The starting design is an 85-residue minibinder against methanogen homoaconitase small subunit 2 from Methanosarcina acetivorans.

Target sequence: MANPIVGRVWKFGDDINTDAIIPGKYLRTRDMQIFGTHAMEGIDPEFTKKAKPGDIIVAGTNFGCGSSREQAPLALKHSGIACIVAKSFARIFFRNAINIGLPLMEADVECQEGDEIKVDLFKGEVLVPEKGIFKGNKLPDFLLDILNDGGLVAHRKKVKGEHK

Starting binder sequence: HMTALGYRLYIAGERLRLNAWLLEEIIKNYPSKESKELLKDMKKVVKEVEKILENLDDKKIRKAMKKIEKLNKRMNKIFDPVIYQ

This is the structural model for those sequences.
Amino acid sequence: MANPIVGRVWKFGDDINTDAIIPGKYLRTRDMQIFGTHAMEGIDPEFTKKAKPGDIIVAGTNFGCGSSREQAPLALKHSGIACIVAKSFARIFFRNAINIGLPLMEADVECQEGDEIKVDLFKGEVLVPEKGIFKGNKLPDFLLDILNDGGLVAHRKKVKGEHK
Amino acid sequence: HMTALGYRLYIAGERLRLNAWLLEEIIKNYPSKESKELLKDMKKVVKEVEKILENLDDKKIRKAMKKIEKLNKRMNKIFDPVIYQ
């Protein structure tokens, strides 16, 4: 995981639900690449065509709300999104994102679509050029370790190897 | 041969297994009676899901999905204090 994470902003509003992130019609497959090619299709059909690896989502309240659609954080990770910054996340989405190693932070960040921003998860800060530093919620170190390892699967393999 | 409902259970079961692993990490850092009881219940439901996936039955799938939903709500109560200290 990069520190800081540097990328260009895709800006969304409040209540971005799991249907907006990954429409239900794609949930019949186990192919993670299919989820990634249809990320955000429910609200922005151009997203996967224009997004570049390393881009950052900045959103409002309740990002990932709606049904418990565990494929939603997978879709965003496999689309190449480096990080999500939102005022708040739905609890299940937040936890599932950590588990799969999708970096995220709760913060109220003022920025515009296309801004290049720097997200420092270890300081709990977002730097927006020309606007300064916005404070976010820094996660406990053990959760940051899970994110830094790329999720729980990778994290447990590392810990298991260290004890064997 | 997996139905849409069966795929939803499969995915929910995989996420439940990951949440049980996350809860193990939480217990290492913030042990409590509630988190240990939740982990025991999560492990039981993971095994239940594995058995249902071997012989799909919509009634069993729906019942297991409701159990997973209740476990997720209990997990939220454990997880919120960890991240909002």

The binder rests its first and third helices on the target. Along the first, Ile11 and Arg15 lie against target Glu70, Asn19 hydrogen-bonds to target Arg95 and Asn99, and Trp21 covers target Leu152, Val153 and Arg156. The end of this helix gathers around target Phe142. On the third, Asn76, Phe79 and Asp80 face a basic stretch containing target Arg91 and Arg95.

All structures and binding changes here come from computational prediction, not measurement. Each candidate is compared with the baseline, the best design so far, and substitutions are always in the binder.

## Candidate 1: position 76

The predicted effect of aspartate in place of Asn76 is neutral. A hydrogen bond to target Arg95 becomes a salt bridge, but binder Asn19 loses its own hydrogen bond to that arginine, which may offset the gain. The starting design remains the baseline.

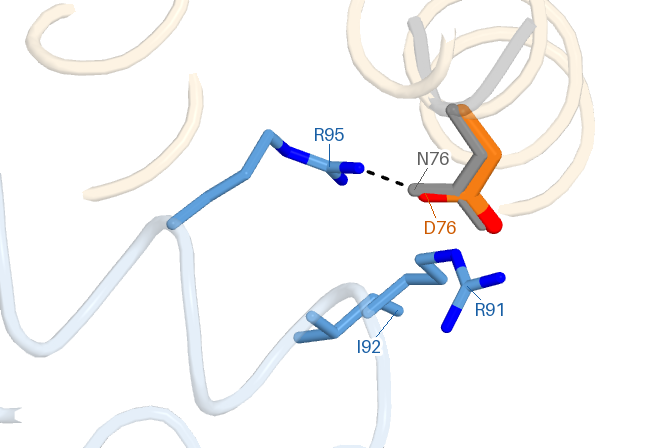
Aspartate (orange) in place of Asn76 (gray), with target Arg91, Ile92 and Arg95 (blue). These views use one predicted model apiece and draw its polar contacts as dashes; the description keeps to bonds found in a majority of the models.

## Candidate 2: positions 15, 76 and 82

On this prediction, histidine in place of Arg15, tryptophan in place of Asn76 and serine in place of Val82 would make binding far weaker. The binder cannot be placed reliably, so no contacts explain the drop or single out a cause. All three are discarded.

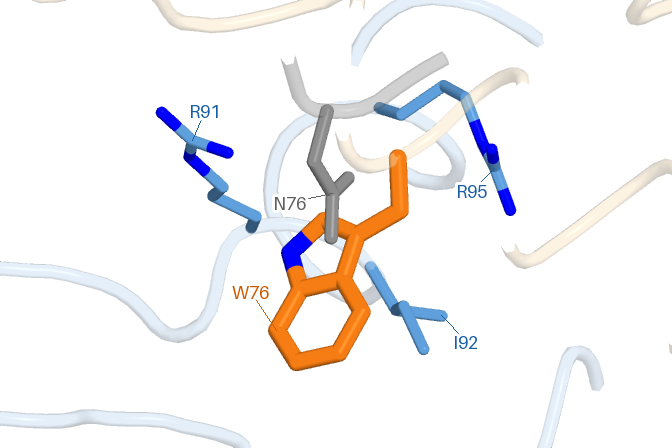
Tryptophan in place of Asn76, with target Arg91, Ile92 and Arg95.

## Candidate 3: positions 19, 76 and 80

Should serine in place of Asn19, aspartate in place of Asn76 and glutamate in place of Asp80 be adopted, the target is expected to be held about as tightly. The short serine hardly reaches target Arg95 and Asn99, giving up the hydrogen bonds. Aspartate may compensate by pairing with target Arg95, while glutamate preserves the salt bridge to target Arg91. The baseline stands.

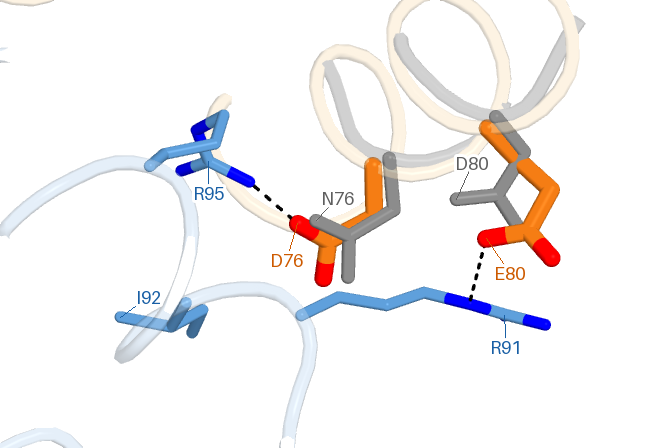
Aspartate in place of Asn76 and glutamate in place of Asp80, with target Arg91 and Arg95.

## Candidate 4: positions 19, 72 and 84

With tryptophan in place of Asn19, glutamine in place of Asn72 and asparagine in place of Tyr84, the modelled interaction is severely undermined. In the baseline, Asn19 hydrogen-bonds to target Arg95 and Asn99, and Tyr84 to target Glu106. Disturbing these could matter, but the new arrangement is too uncertain to tell. None is kept.

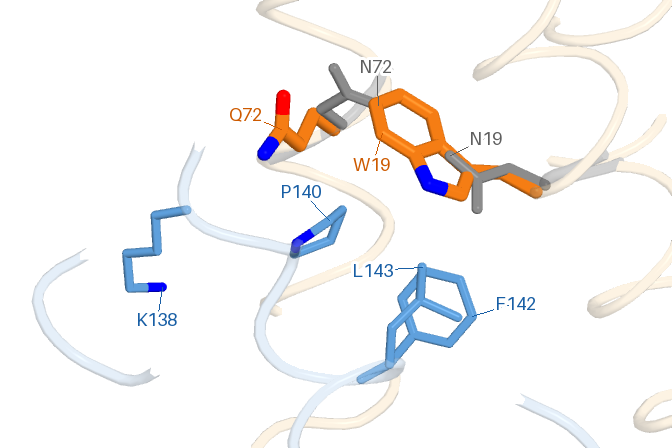
Tryptophan in place of Asn19 and glutamine in place of Asn72, with the old binder overlaid on the new pose near target Lys138, Pro140, Phe142 and Leu143.

## Candidate 5: position 11

The effect of tryptophan in place of Ile11 on predicted binding is favorable. Isoleucine touches target Glu70 and Gln71, whereas the larger indole spreads across target Arg30, Phe35, Gln71 and Leu74 and hydrogen-bonds to the backbone of target Thr29. This site appears to suit a broad ring that carries a hydrogen-bond donor. Trp11 enters the baseline.

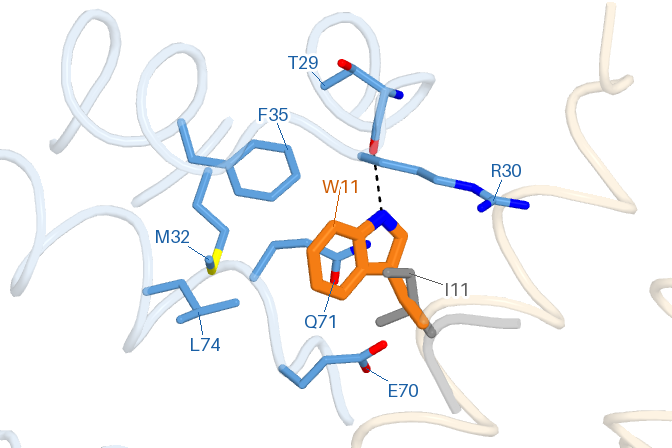
Tryptophan in place of Ile11, with target Thr29, Arg30, Phe35, Gln71 and Leu74.

## Candidate 6: positions 12, 80 and 83

As computed, lysine in place of Ala12, glutamine in place of Asp80 and histidine in place of Ile83 would leave binding much the same. Lysine only grazes target Ser68. Position 80 loses its salt bridge to target Arg91, and position 83 its contact with target Phe94, suggesting that neither is essential. The baseline is unchanged.

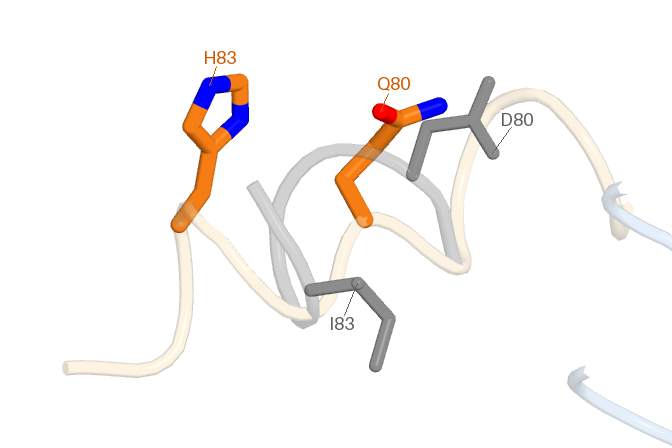
Histidine in place of Ile83 and glutamine in place of Asp80, with the old binder overlaid on the new pose and no target residue near enough to draw.

## Candidate 7: positions 2, 76 and 80

With leucine in place of Met2, aspartate in place of Asn76 and glutamate in place of Asp80, the target is predicted to be held about equally tightly. Position 2 only brushes target Arg30 either way. The acids pair with target Arg95 and Arg91, but the residues they replace already bond to those arginines. Nothing carries forward.

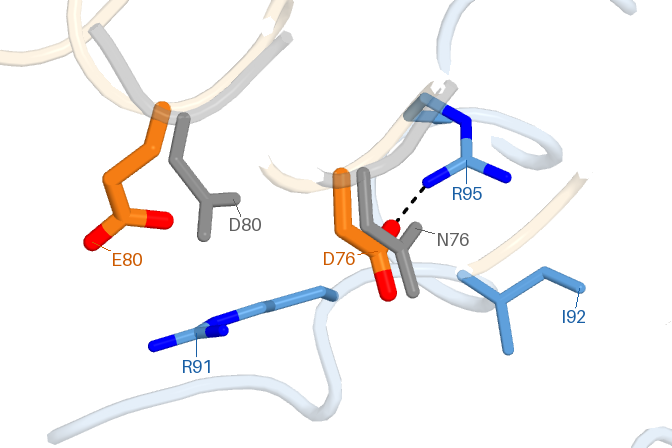
Aspartate in place of Asn76 and glutamate in place of Asp80, with target Arg91, Ile92 and Arg95.

## Candidate 8: position 29

Leucine in place of Asn29 leaves the modelled interaction undisturbed. Like asparagine, it lies against target Phe142. A nonpolar side chain should suit that ring, but binder Tyr30 loses contact with it, perhaps cancelling any benefit. Asn29 stays.

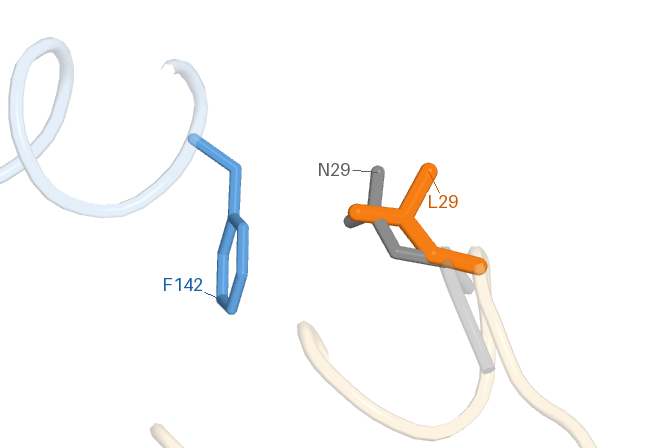
Leucine in place of Asn29, with target Phe142.

## Candidate 9: position 11

The predicted effect of glycine in place of Trp11 is detrimental. With no side chain, the position loses the hydrogen bond to target Thr29 and the ring's packing, keeping only a faint touch on target Gln71. This lone substitution supports the indole's importance, and Trp11 stays.

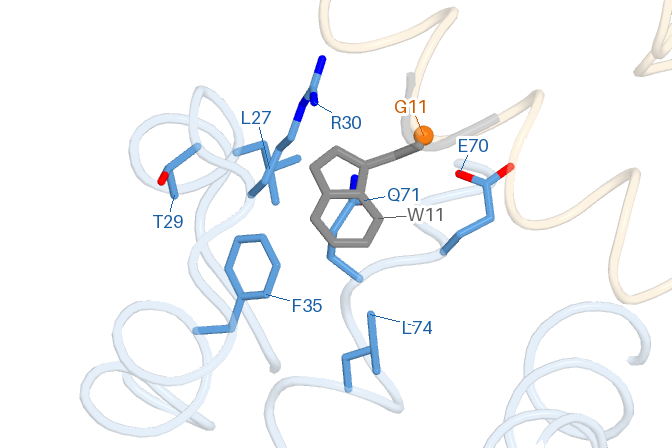
Glycine in place of Trp11, with target Thr29, Arg30, Phe35, Gln71 and Leu74.

## Candidate 10: positions 4, 28 and 76

On this prediction, asparagine in place of Ala4, tyrosine in place of Lys28 and glutamate in place of Asn76 would make binding slightly weaker. Position 4 still meets target Arg28, and binder position 28 still has no steady partner. Glutamate pairs with target Arg91 but drops the link to target Arg95 that asparagine and aspartate both make. Its length may fit less well, though it is not tested alone. The baseline stands.

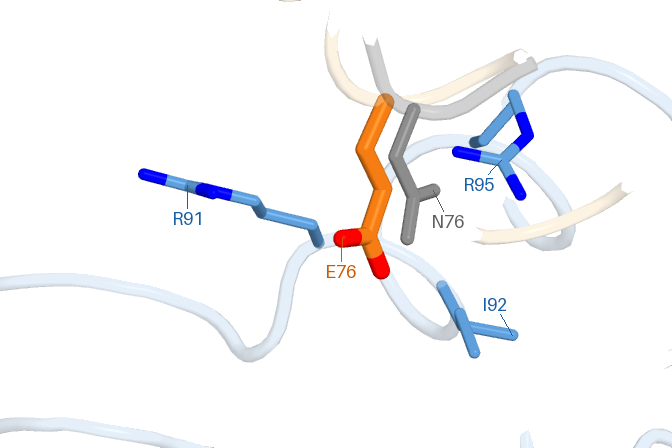
Glutamate in place of Asn76, with target Arg91, Ile92 and Arg95.

## Candidate 11: positions 11, 28 and 80

Should glutamine in place of Trp11, glutamine in place of Lys28 and tyrosine in place of Asp80 be adopted, the target is expected to be held more weakly. Binder Gln11 hydrogen-bonds to target Gln71 but replaces neither the ring's packing nor its backbone bond. Tyrosine rests on target Arg91 without a salt bridge, and position 28 remains unengaged. Since position 80 has already lost its charge with little effect, the missing indole is the likeliest cause. None is kept.

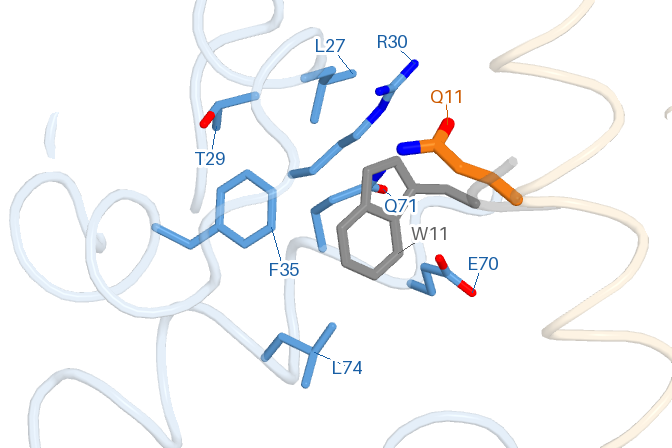
Glutamine in place of Trp11, with target Thr29, Arg30, Phe35, Gln71 and Leu74.

## Candidate 12: positions 4, 11 and 26

Due to glutamine in place of Ala4, phenylalanine in place of Trp11 and valine in place of Ile26, the computed interaction is undermined. Glutamine adds a hydrogen bond to target Arg28, and valine keeps contact with target Phe142. Phenylalanine covers the same residues as tryptophan but cannot donate a hydrogen bond to target Thr29. That bond may therefore matter, although the other substitutions could contribute. The baseline is retained.

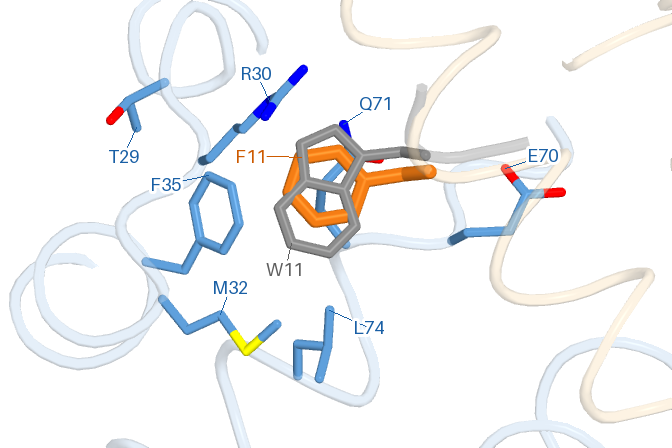
Phenylalanine in place of Trp11, with target Thr29, Arg30, Phe35, Gln71 and Leu74.

## Candidate 13: position 21

The effect of glutamate in place of Trp21 on predicted binding is neutral. Packing against target Leu152 and Val153 gives way to a salt bridge with target Arg156, apparently an even trade. The substitution is not carried forward.

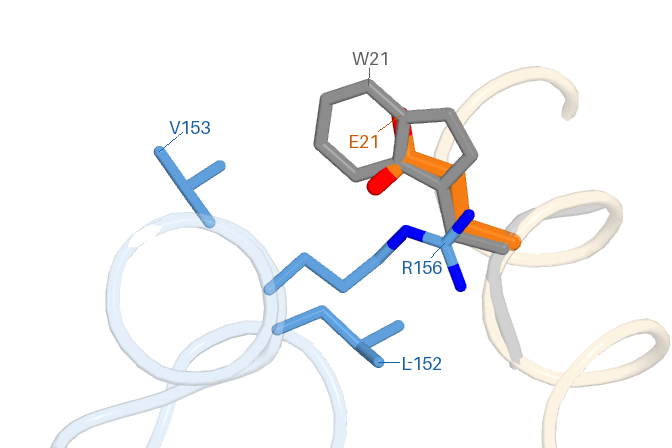
Glutamate in place of Trp21, with target Leu152, Val153 and Arg156.

## Candidate 14: positions 14, 19 and 21

As modelled, tyrosine in place of Glu14, aspartate in place of Asn19 and leucine in place of Trp21 would make binding stronger. Tyrosine reaches target Met32 from a position that had no steady partner. Aspartate, similar in shape to asparagine, keeps the hydrogen bond to target Asn99 and forms a salt bridge with target Arg95. Leucine retains target Leu152 and Arg156 but loses Val153. The added packing and charge pairing are plausible causes, though neither is isolated. All three join the baseline.

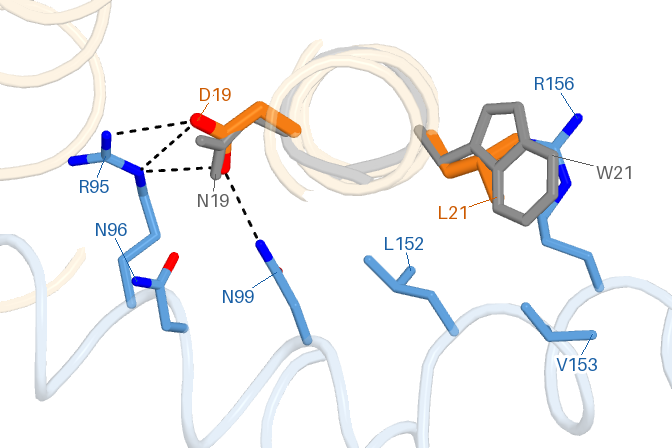
Aspartate in place of Asn19 and leucine in place of Trp21, with target Arg95, Asn99, Leu152 and Arg156.

## Candidate 15: positions 15, 23 and 76

With alanine in place of Arg15, valine in place of Leu23 and aspartate in place of Asn76, the target is predicted to be held slightly more tightly. Alanine gives up a salt bridge to target Glu70 and contact with target Ile92 and Asn96, but removes a positive charge close to target Arg95. Aspartate pairs with target Arg91 and Arg95, while position 23 stays off the interface. Aspartate alone was neutral earlier, so relief of repulsion may contribute, but the credit cannot be divided. All three are carried forward.

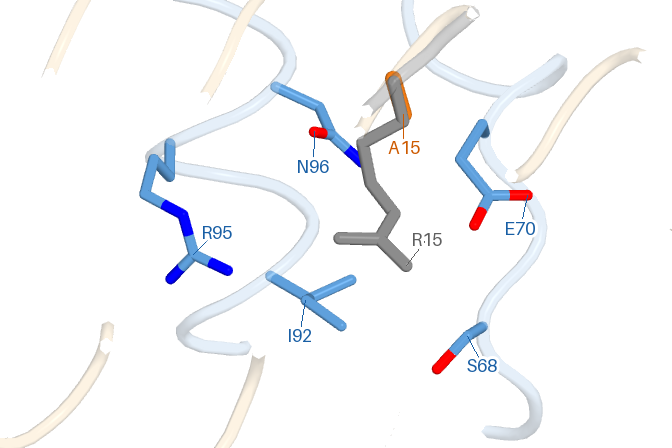
Alanine in place of Arg15, with target Glu70, Ile92, Arg95 and Asn96.

## Candidate 16: position 80

Tryptophan in place of Asp80 leaves the computed interaction essentially undisturbed. The ring lies against target Arg91 and Phe94, which may make up for the lost salt bridge. Asp80 stays.

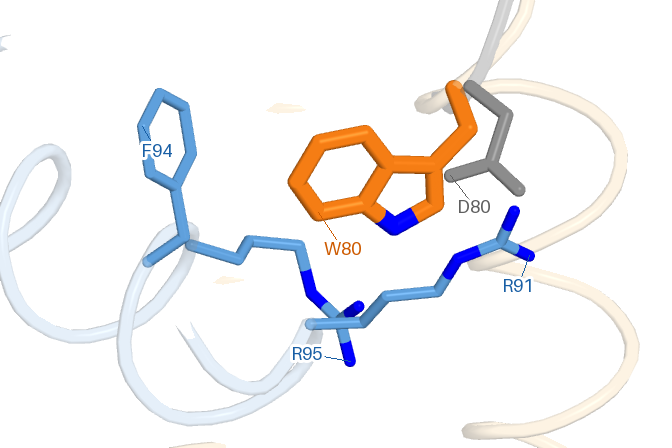
Tryptophan in place of Asp80, with target Arg91, Phe94 and Arg95.

## The resulting design

Candidate 15 is the best overall, with a confidently modelled interface and predicted binding far better than the start's. It carries Trp11, Tyr14, Ala15, Asp19, Leu21, Val23 and Asp76.

Final binder sequence: HMTALGYRLYWAGYALRLDALLVEEIIKNYPSKESKELLKDMKKVVKEVEKILENLDDKKIRKAMKKIEKLNKRMDKIFDPVIYQ

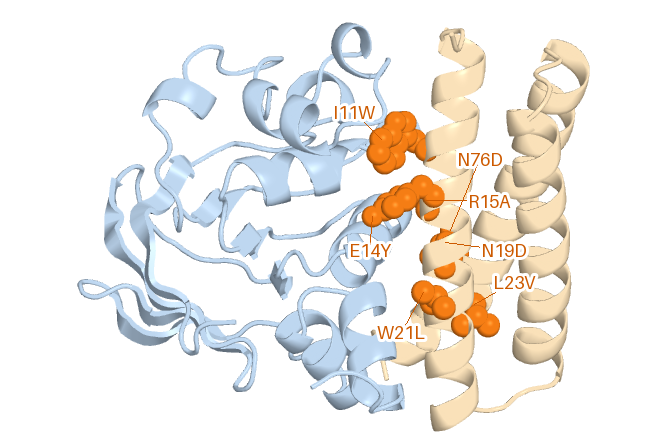
The final complex, with the target pale blue, the binder pale orange and side chains that differ from the start as orange spheres.

## What this target wants

The predictions most clearly favor tryptophan at binder position 11, where it covers the patch around target Phe35 and Leu74 and bonds to the backbone of target Thr29. On evidence from combined substitutions, they also favor short acids at positions 19 and 76 facing target Arg95 and Arg91, tyrosine at 14 against target Met32, and a small, uncharged residue at 15.

Binder positions 21, 29 and 80 are more permissive, accepting quite different side chains with little predicted change. Binder Leu18, Leu22 and Phe79 supply nonpolar packing in both the starting and final designs, but their contribution is untested.

The predictions argue against replacing Trp11 with glycine and, less directly, with glutamine or phenylalanine. They also suggest caution over positive charge near target Arg95, glutamate at 76, and tryptophan at 19 or 76, although each of these is assessed only alongside other changes.